# Nanobody variants against a MazF family transcriptional regulator

The target was a MazF family transcriptional regulator: MKFGTMYNQGDIVIVPFPFSDLSAIKQRPVLILSKDKDIKDSEDVITCGMTSYLKNAKYSIMIENKDLEIGYIPVKSRIKLDKIFTLDKKTIIKKVAKINKQTLEKVKKEFVNLI

The starting nanobody, numbered sequentially along its chain, was: QVQLQESGGGLVQAGGSLRLSCAASGSISSPNQVGWYRQAPGKEREFVAAITRGGSTDYRDSVKGRFTISRDNAKNTVYLQMNSLKPEDTAVYYCAASSLRDGEYSDYWGQGTQVTVSS

Predicted complex (target, then binder):
């Protein structure tokens, strides 16, 4: 099921996960990092992974529902800024949430610290 | 896996109330969260309210103070009490449960129940 076809920076979307075990296609949340203009103009989007494993790790940010502008996540999660990959927009299954501006600024700041 | 069935929809005049129910085949507290979503004709499905396994609630701003989500574990049911209904609340309302376990997202959706608010 899809929630809309227009995506924005800071959206949390569900994508099929790469086939490491070949048992079944798994769905996982990722955060869209691409700027809105680049999302509109490209078939690809830059994303980073998310995990429900809450131990503190370098280059990650804890988020919970209070950090969202729109939608809802099932559990507290960490955005893993060092797990970056590019996805074709057509593979996105659905949008489930969007982080608020304050959280997006934290994400951008931590992302710069990777390099 | 949880199967969900909504009920309680119908036709109501503006200012009226309805109570939606979402009955589950498995434990209603097993998913990380259960929520209500709605979709009006020609519009995208939108979040309305959710309740977590721990009992925390959240609401779309336009329904805060008018709608209340609750859970009754003994009846294995999640409710949406809708008060002060407006024509803009007209939509098909869906119950959905979602979980994120070991990085894997899953959700389960009911078939939906129609809510129509006439002025």
């Amino acid at each position: 099921m899809k929630f809309g076809t227009m995506y924005n920076q800071g959206d949390i979307v569900i994508v099929p996960f790469p086939f490491s075990d070949l048992s079944a296609i798994k769905q996982r949340p990722v955060l869209i990092l691409s700027k809105d203009k680049d999302i509109k103009d490209s078939e690809d989007v830059i994303t980073c992974g998310m995990t429900s494993y809450l131990k503190n790790a370098k280059y990650s940010i804890m988020i919970e529902n209070k950090d969202l502008e729109i939608g809802y996540i099932p559990v507290k999660s960490r955005i893993k800024l060092d797990k970056i990959f590019t996805l074709d927009k057509k593979t996105i299954i659905k949008k489930v949430a969007k982080i608020n501006k304050q959280t997006l600024e934290k994400v951008k700041k931590e992302f710069v610290n990777l390099i | 896996q949880v199967q969900l069935q909504e009920s309680g929809g119908g036709l109501v005049q503006a200012g009226g109330s309805l109570r939606l129910s979402c009955a589950a085949s498995g434990s209603i507290s097993s998913p990380n969260q259960v929520g209500w979503y709605r979709q009006a004709p020609g519009k995208e499905r939108e979040f309305v309210a959710a309740i977590t396994r721990g009992g925390s609630t959240d609401y779309r701003d336009s329904v805060k103070g008018r709608f209340t989500i609750s859970r009754d574990n003994a009846k294995n049911t999640v409710y949406l009490q809708m008060n002060s209904l407006k024509p803009e609340d007209t939509a098909v309302y869906y119950c959905a449960a979602s979980s994120l376990r070991d990085g894997e997202y899953s959700d389960y959706w009911g078939q939906g129940t129609q809510v129509t608010v006439s002025s």

All structures and binding outcomes here came from computed models of the complex, and none was measured.

1. When Q33R was introduced, predicted binding held steady, and the starting design remained the incumbent. In CDR1, Q33 lay against target Y72 and P74, and arginine reached both as well. The pose shifted, however: binder F47 and A50 left Y72, and binder R45 left target F3, at no apparent net cost.

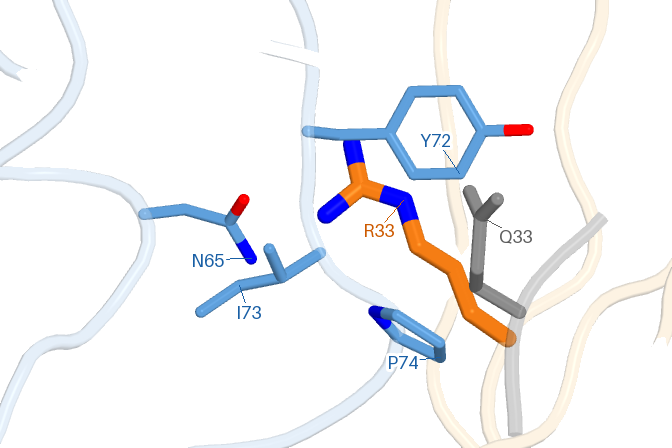
Q33R beside target Y72 and P74, with the old side chain gray, the new one orange and target residues blue. Only one of the repeated predictions is pictured each time, with dashes for its possible hydrogen bonds; the description keeps to bonds found in a majority of the models.

2. With E104Y, the nanobody was predicted to grip the target about as well as the incumbent, which stayed. Tyrosine rested against target K26 as the CDR3 glutamate had, while binder R45 lost touch with target F3. The contact with this lysine could apparently be made without a negative charge.

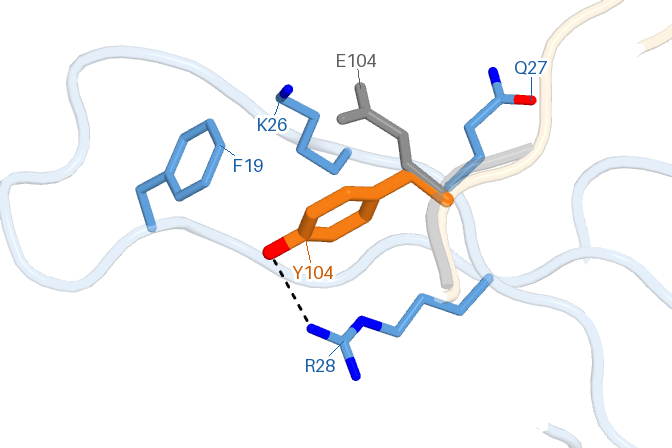
E104Y near target K26, Q27 and R28.

3. N32V, in CDR1, strongly disfavored predicted binding and was dropped. The asparagine had sat against target P74 and V75, whereas the valine variant could not be placed reliably. Those neighbors are nonpolar, so the loss may reflect valine's branching close to the backbone, or a role for the amide in shaping the loop.

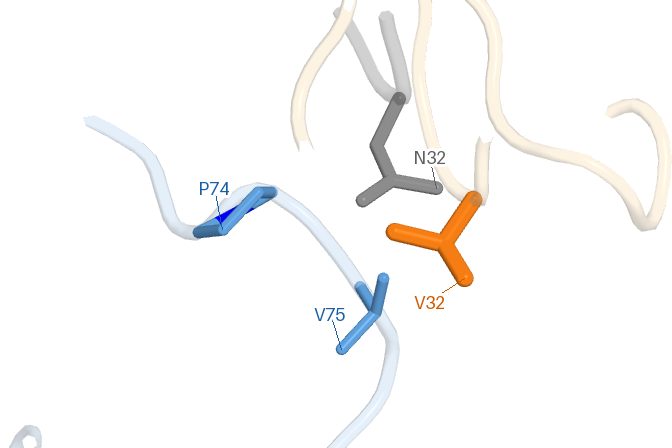
N32V beside target P74 and V75.

4. The variant carrying E104D and D107T was a far worse predicted binder than the incumbent. In CDR3, E104 had leaned on target K26 and D107 had formed a salt bridge with target K94; afterwards, no dependable pose emerged. Removing the charge opposite K94 was a plausible cause, but could not be separated from shortening residue 104.

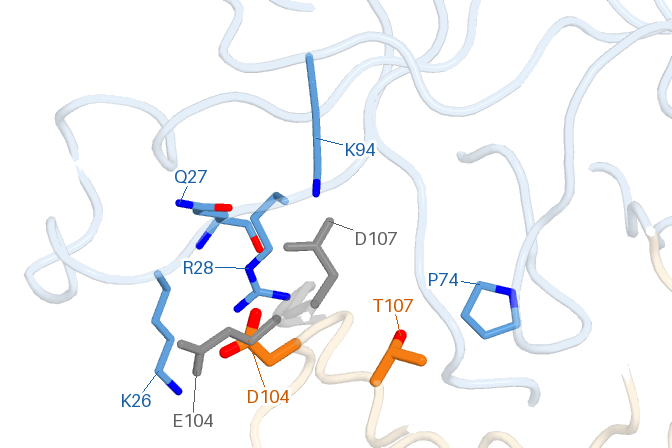
E104D and D107T with target K26 and K94.

5. When L100N was introduced, modelled binding became much looser, and the edit was discarded. This CDR3 leucine had nestled among target P29, S52, P74 and V75, and without it the binding mode was uncertain. Asparagine is similar in size, so the likely trouble was a polar amide in a mostly hydrophobic patch.

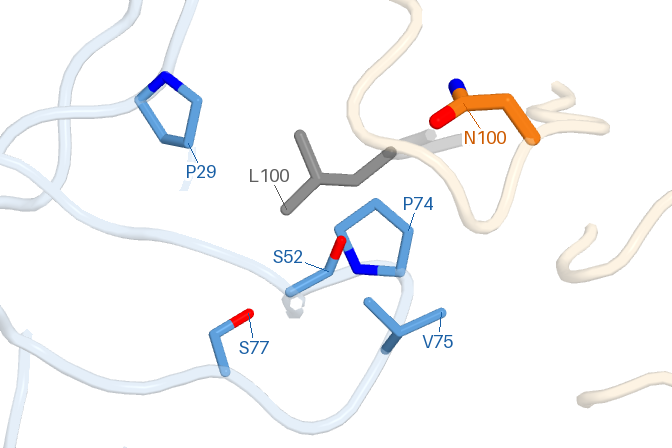
L100N, laid onto the incumbent's pose, among target P29, S52, P74 and V75.

6. With S99G, the nanobody was expected to hold the target less well, so serine stayed. S99, in CDR3, only grazed target P74, yet the glycine variant had no convincing placement. So small a contact hardly explained the loss; perhaps glycine loosened the backbone next to binder L100.

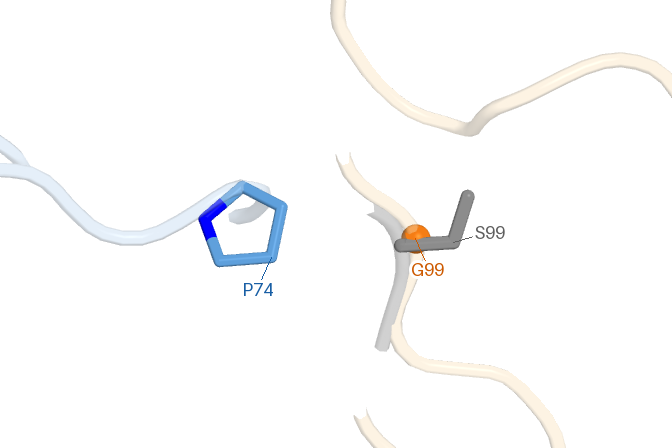
S99G near target P74.

7. N32S in CDR1 and L100I in CDR3 together disfavored predicted binding, and neither was kept. Both original residues had met target P74 and V75, with the leucine also reaching P29 and S52. The new pose was too uncertain to interpret. A shorter polar side chain or a differently branched hydrophobe could each have spoiled the fit.

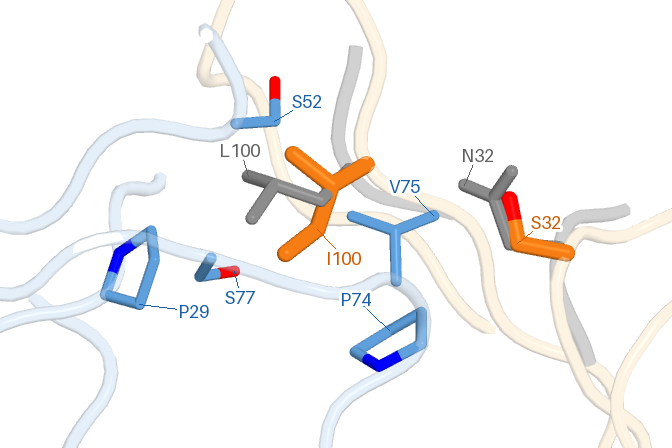
N32S and L100I with target P29, S52, P74 and V75.

8. The variant with A50I and D58M was computed to be a far poorer binder than the incumbent. Both CDR2 residues had bordered target Y72, and their replacements left no trustworthy complex. Isoleucine may have crowded the ring, or the aspartate may have been needed as a polar neighbor; the pair did not distinguish these possibilities.

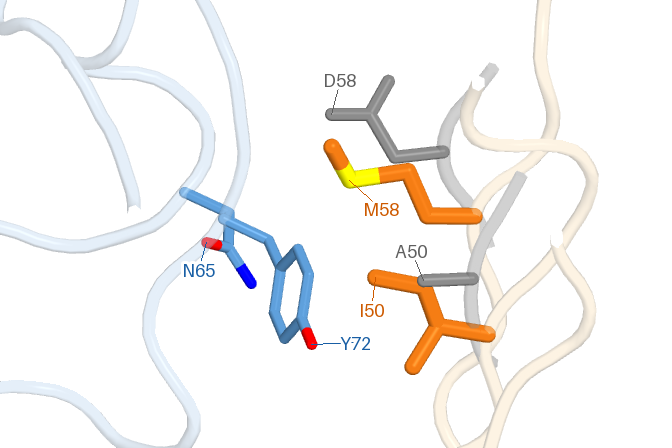
A50I and D58M near target N65 and Y72.

9. When D102G was introduced, predicted binding tightened, and this variant became the incumbent. The CDR3 aspartate had made no lasting contact, but the glycine backbone hydrogen-bonded to target T51 and S52, including the main chain of S52. Binder L100 also gained a backbone hydrogen bond to S52, while giving up target V75. Glycine's small size and conformational freedom probably let the loop settle closer to the target.

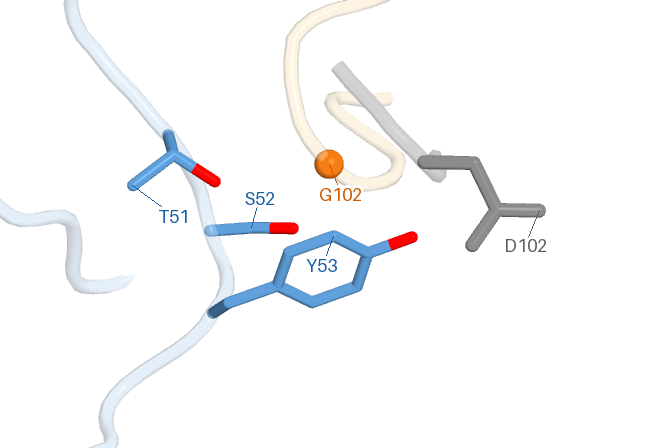
D102G beside target T51, S52 and Y53.

10. With Q33R, now on the D102G background, the modelled grip weakened, and glutamine was retained. Here Q33 contacted only target P74, while arginine reached Y72 too. The added contact did not explain the loss, and an edit that had been neutral on one background proved costly on another.

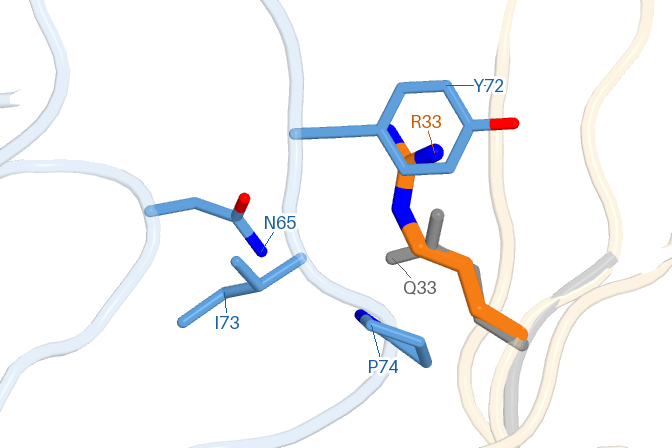
Q33R with target N65, Y72, I73 and P74.

11. N32I, in CDR1, weighed heavily against predicted binding and was set aside. Asparagine's fit against target P74 and V75 gave way to an unreliable pose. Isoleucine, like valine, is hydrophobic and beta-branched, which suggested that this class of side chain suited the position poorly.

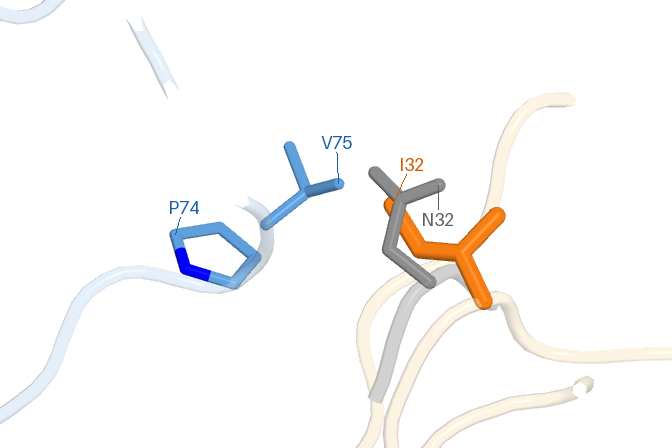
N32I, laid onto the incumbent's pose, beside target P74 and V75.

12. The variant combining P31F and G103E was a far better predicted binder than the incumbent and replaced it. In CDR3, G103 had only skimmed target Q27, R28, P29, M50 and T51. Glutamate formed salt bridges with target R28 and K80 and lay against T51. Residue 31, in CDR1, had no persistent contact before or after. Charge pairing was therefore the likelier explanation, although neither edit was tested alone and replacing proline could have altered CDR1.

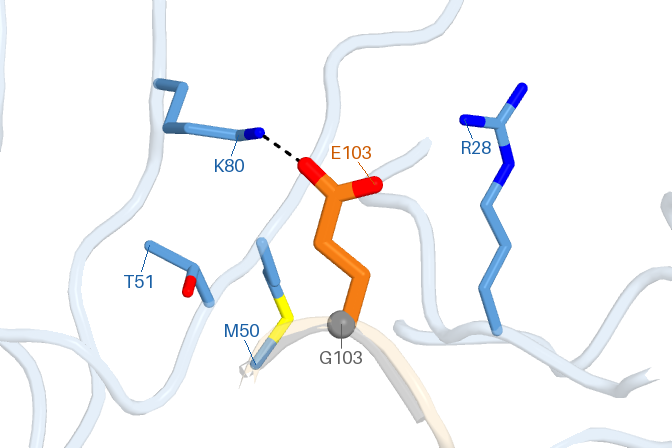
G103E among target R28, M50, T51 and K80.

13. When A50Y and R101T were introduced, computed binding became far looser, and both were rejected. A50 had sat against target Y72, but tyrosine merely brushed target N65, and binder D58 lost Y72 as well. In CDR3, residue 101 stayed at the fringe of target S52 and Y53. The contacts pointed toward excess bulk at position 50, without isolating it.

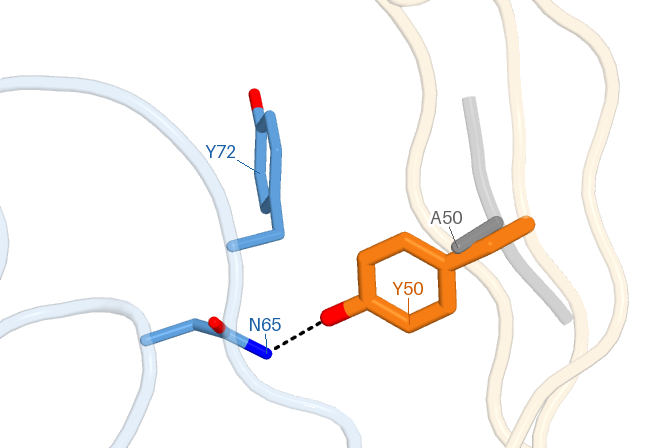
A50Y near target N65 and Y72.

14. With E104G, the nanobody was predicted to grip less well, so glutamate stayed. In this incumbent, E104 both lay along target K26 and formed a salt bridge with it, whereas glycine only grazed target Q27. Binder E103 gained packing against target R28, evidently without compensating. Since tyrosine had been tolerated earlier, having a side chain against K26 may have mattered more than its charge.

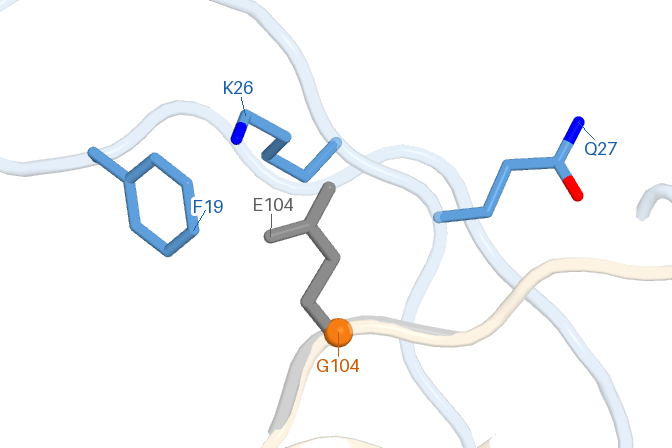
E104G near target F19, K26 and Q27.

15. N32D in CDR1 and Y105P in CDR3 sharply disfavored modelled binding and were not carried forward. N32 had touched target P74 and V75, while Y105 had covered target I14 and P74 and made a main-chain hydrogen bond with Q27. No credible pose remained. Proline lacks both the aromatic ring and a backbone NH, but the new charge at position 32 might also have contributed.

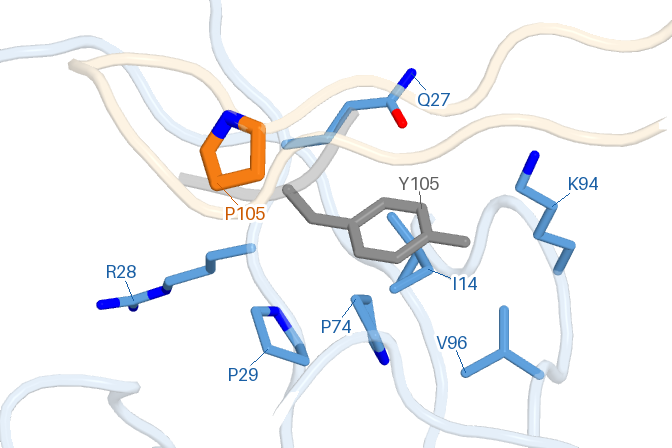
Y105P, laid onto the incumbent's pose, near target I14, Q27 and P74.

16. The A50L variant was a worse predicted binder than the incumbent. Leucine still met target Y72, as alanine had, but binder Q33 lost its contact with that tyrosine. In keeping with the paired variants containing isoleucine or tyrosine here, there seemed to be little room beyond a methyl group.

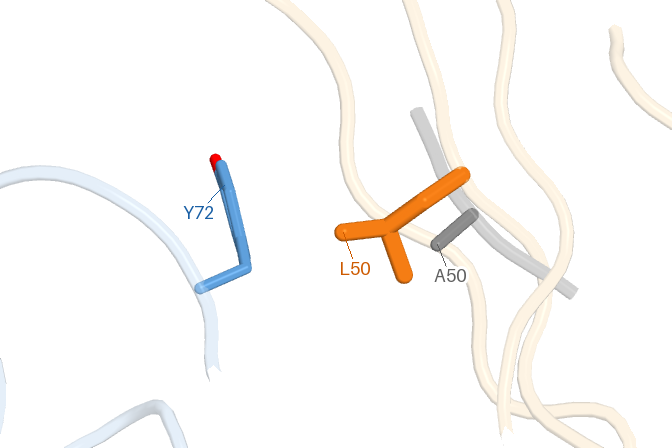
A50L beside target Y72.

17. When R101M was introduced, predicted binding was essentially unchanged, and the incumbent stood. Both side chains made only glancing contact with target S52 and Y53. The arginine's charge thus appeared dispensable, which fitted the suspicion that A50Y had been the harmful partner of R101T, though threonine itself was never tested alone.

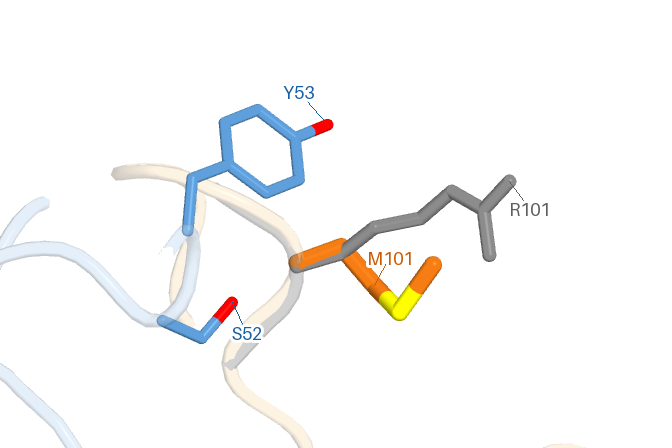
R101M near target S52 and Y53.

18. With Q33Y, the expected grip on the target was far weaker, and the edit was dropped. Tyrosine contacted target Y72 and P74 just as glutamine had, so the contacts offered no explanation. Arginine had brought no gain either, suggesting that extra size was of no help here.

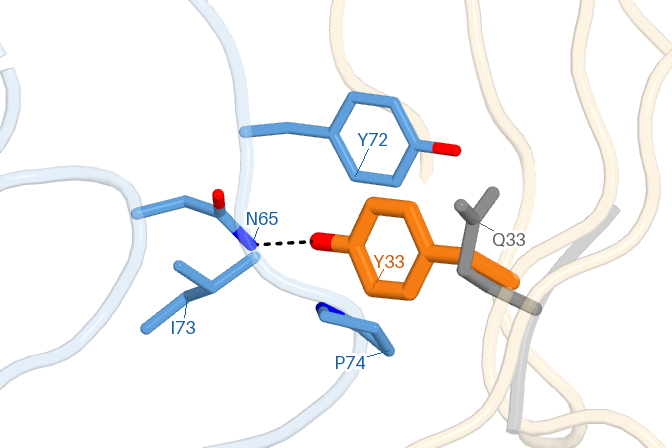
Q33Y beside target Y72 and P74.

The best design overall carried P31F, D102G and G103E, and was predicted to bind far better than the start, with a confidently modelled interface: QVQLQESGGGLVQAGGSLRLSCAASGSISSFNQVGWYRQAPGKEREFVAAITRGGSTDYRDSVKGRFTISRDNAKNTVYLQMNSLKPEDTAVYYCAASSLRGEEYSDYWGQGTQVTVSS

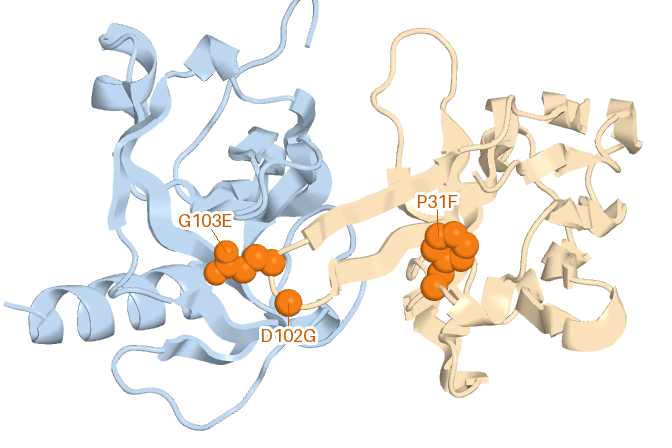
The final complex, with the target pale blue, the binder pale orange and the side chains that differ from the start as orange spheres.

Taken together, the predictions favored an interface carried mainly by CDR3. Its nonpolar contacts came from L100, against target P29 and P74, and Y105, against target I14 and P74, with a backbone bond to Q27. Glycine was preferred to aspartate at 102, where the backbone bonded to target T51 and S52. Acidic side chains matched the target's basic ones: E103 with R28 and K80, E104 with K26, and D107 with K94. The gain with E103 was never separated from P31F, and position 101 tolerated methionine.

Around target Y72, P74 and V75, the models favored modest side chains on the binder: asparagine at 32, glutamine at 33 and alanine at 50. These were supported by F47 and S98, and by D58, which hydrogen-bonded to Y72 in the final design. The predictions argued against beta-branched hydrophobes at 32, greater bulk at 33 or 50, a polar residue at 100, and glycine at 99 or 104. Less certainly, because the evidence came from paired edits, they also argued against proline at 105 and removing the acid at 58 or 107.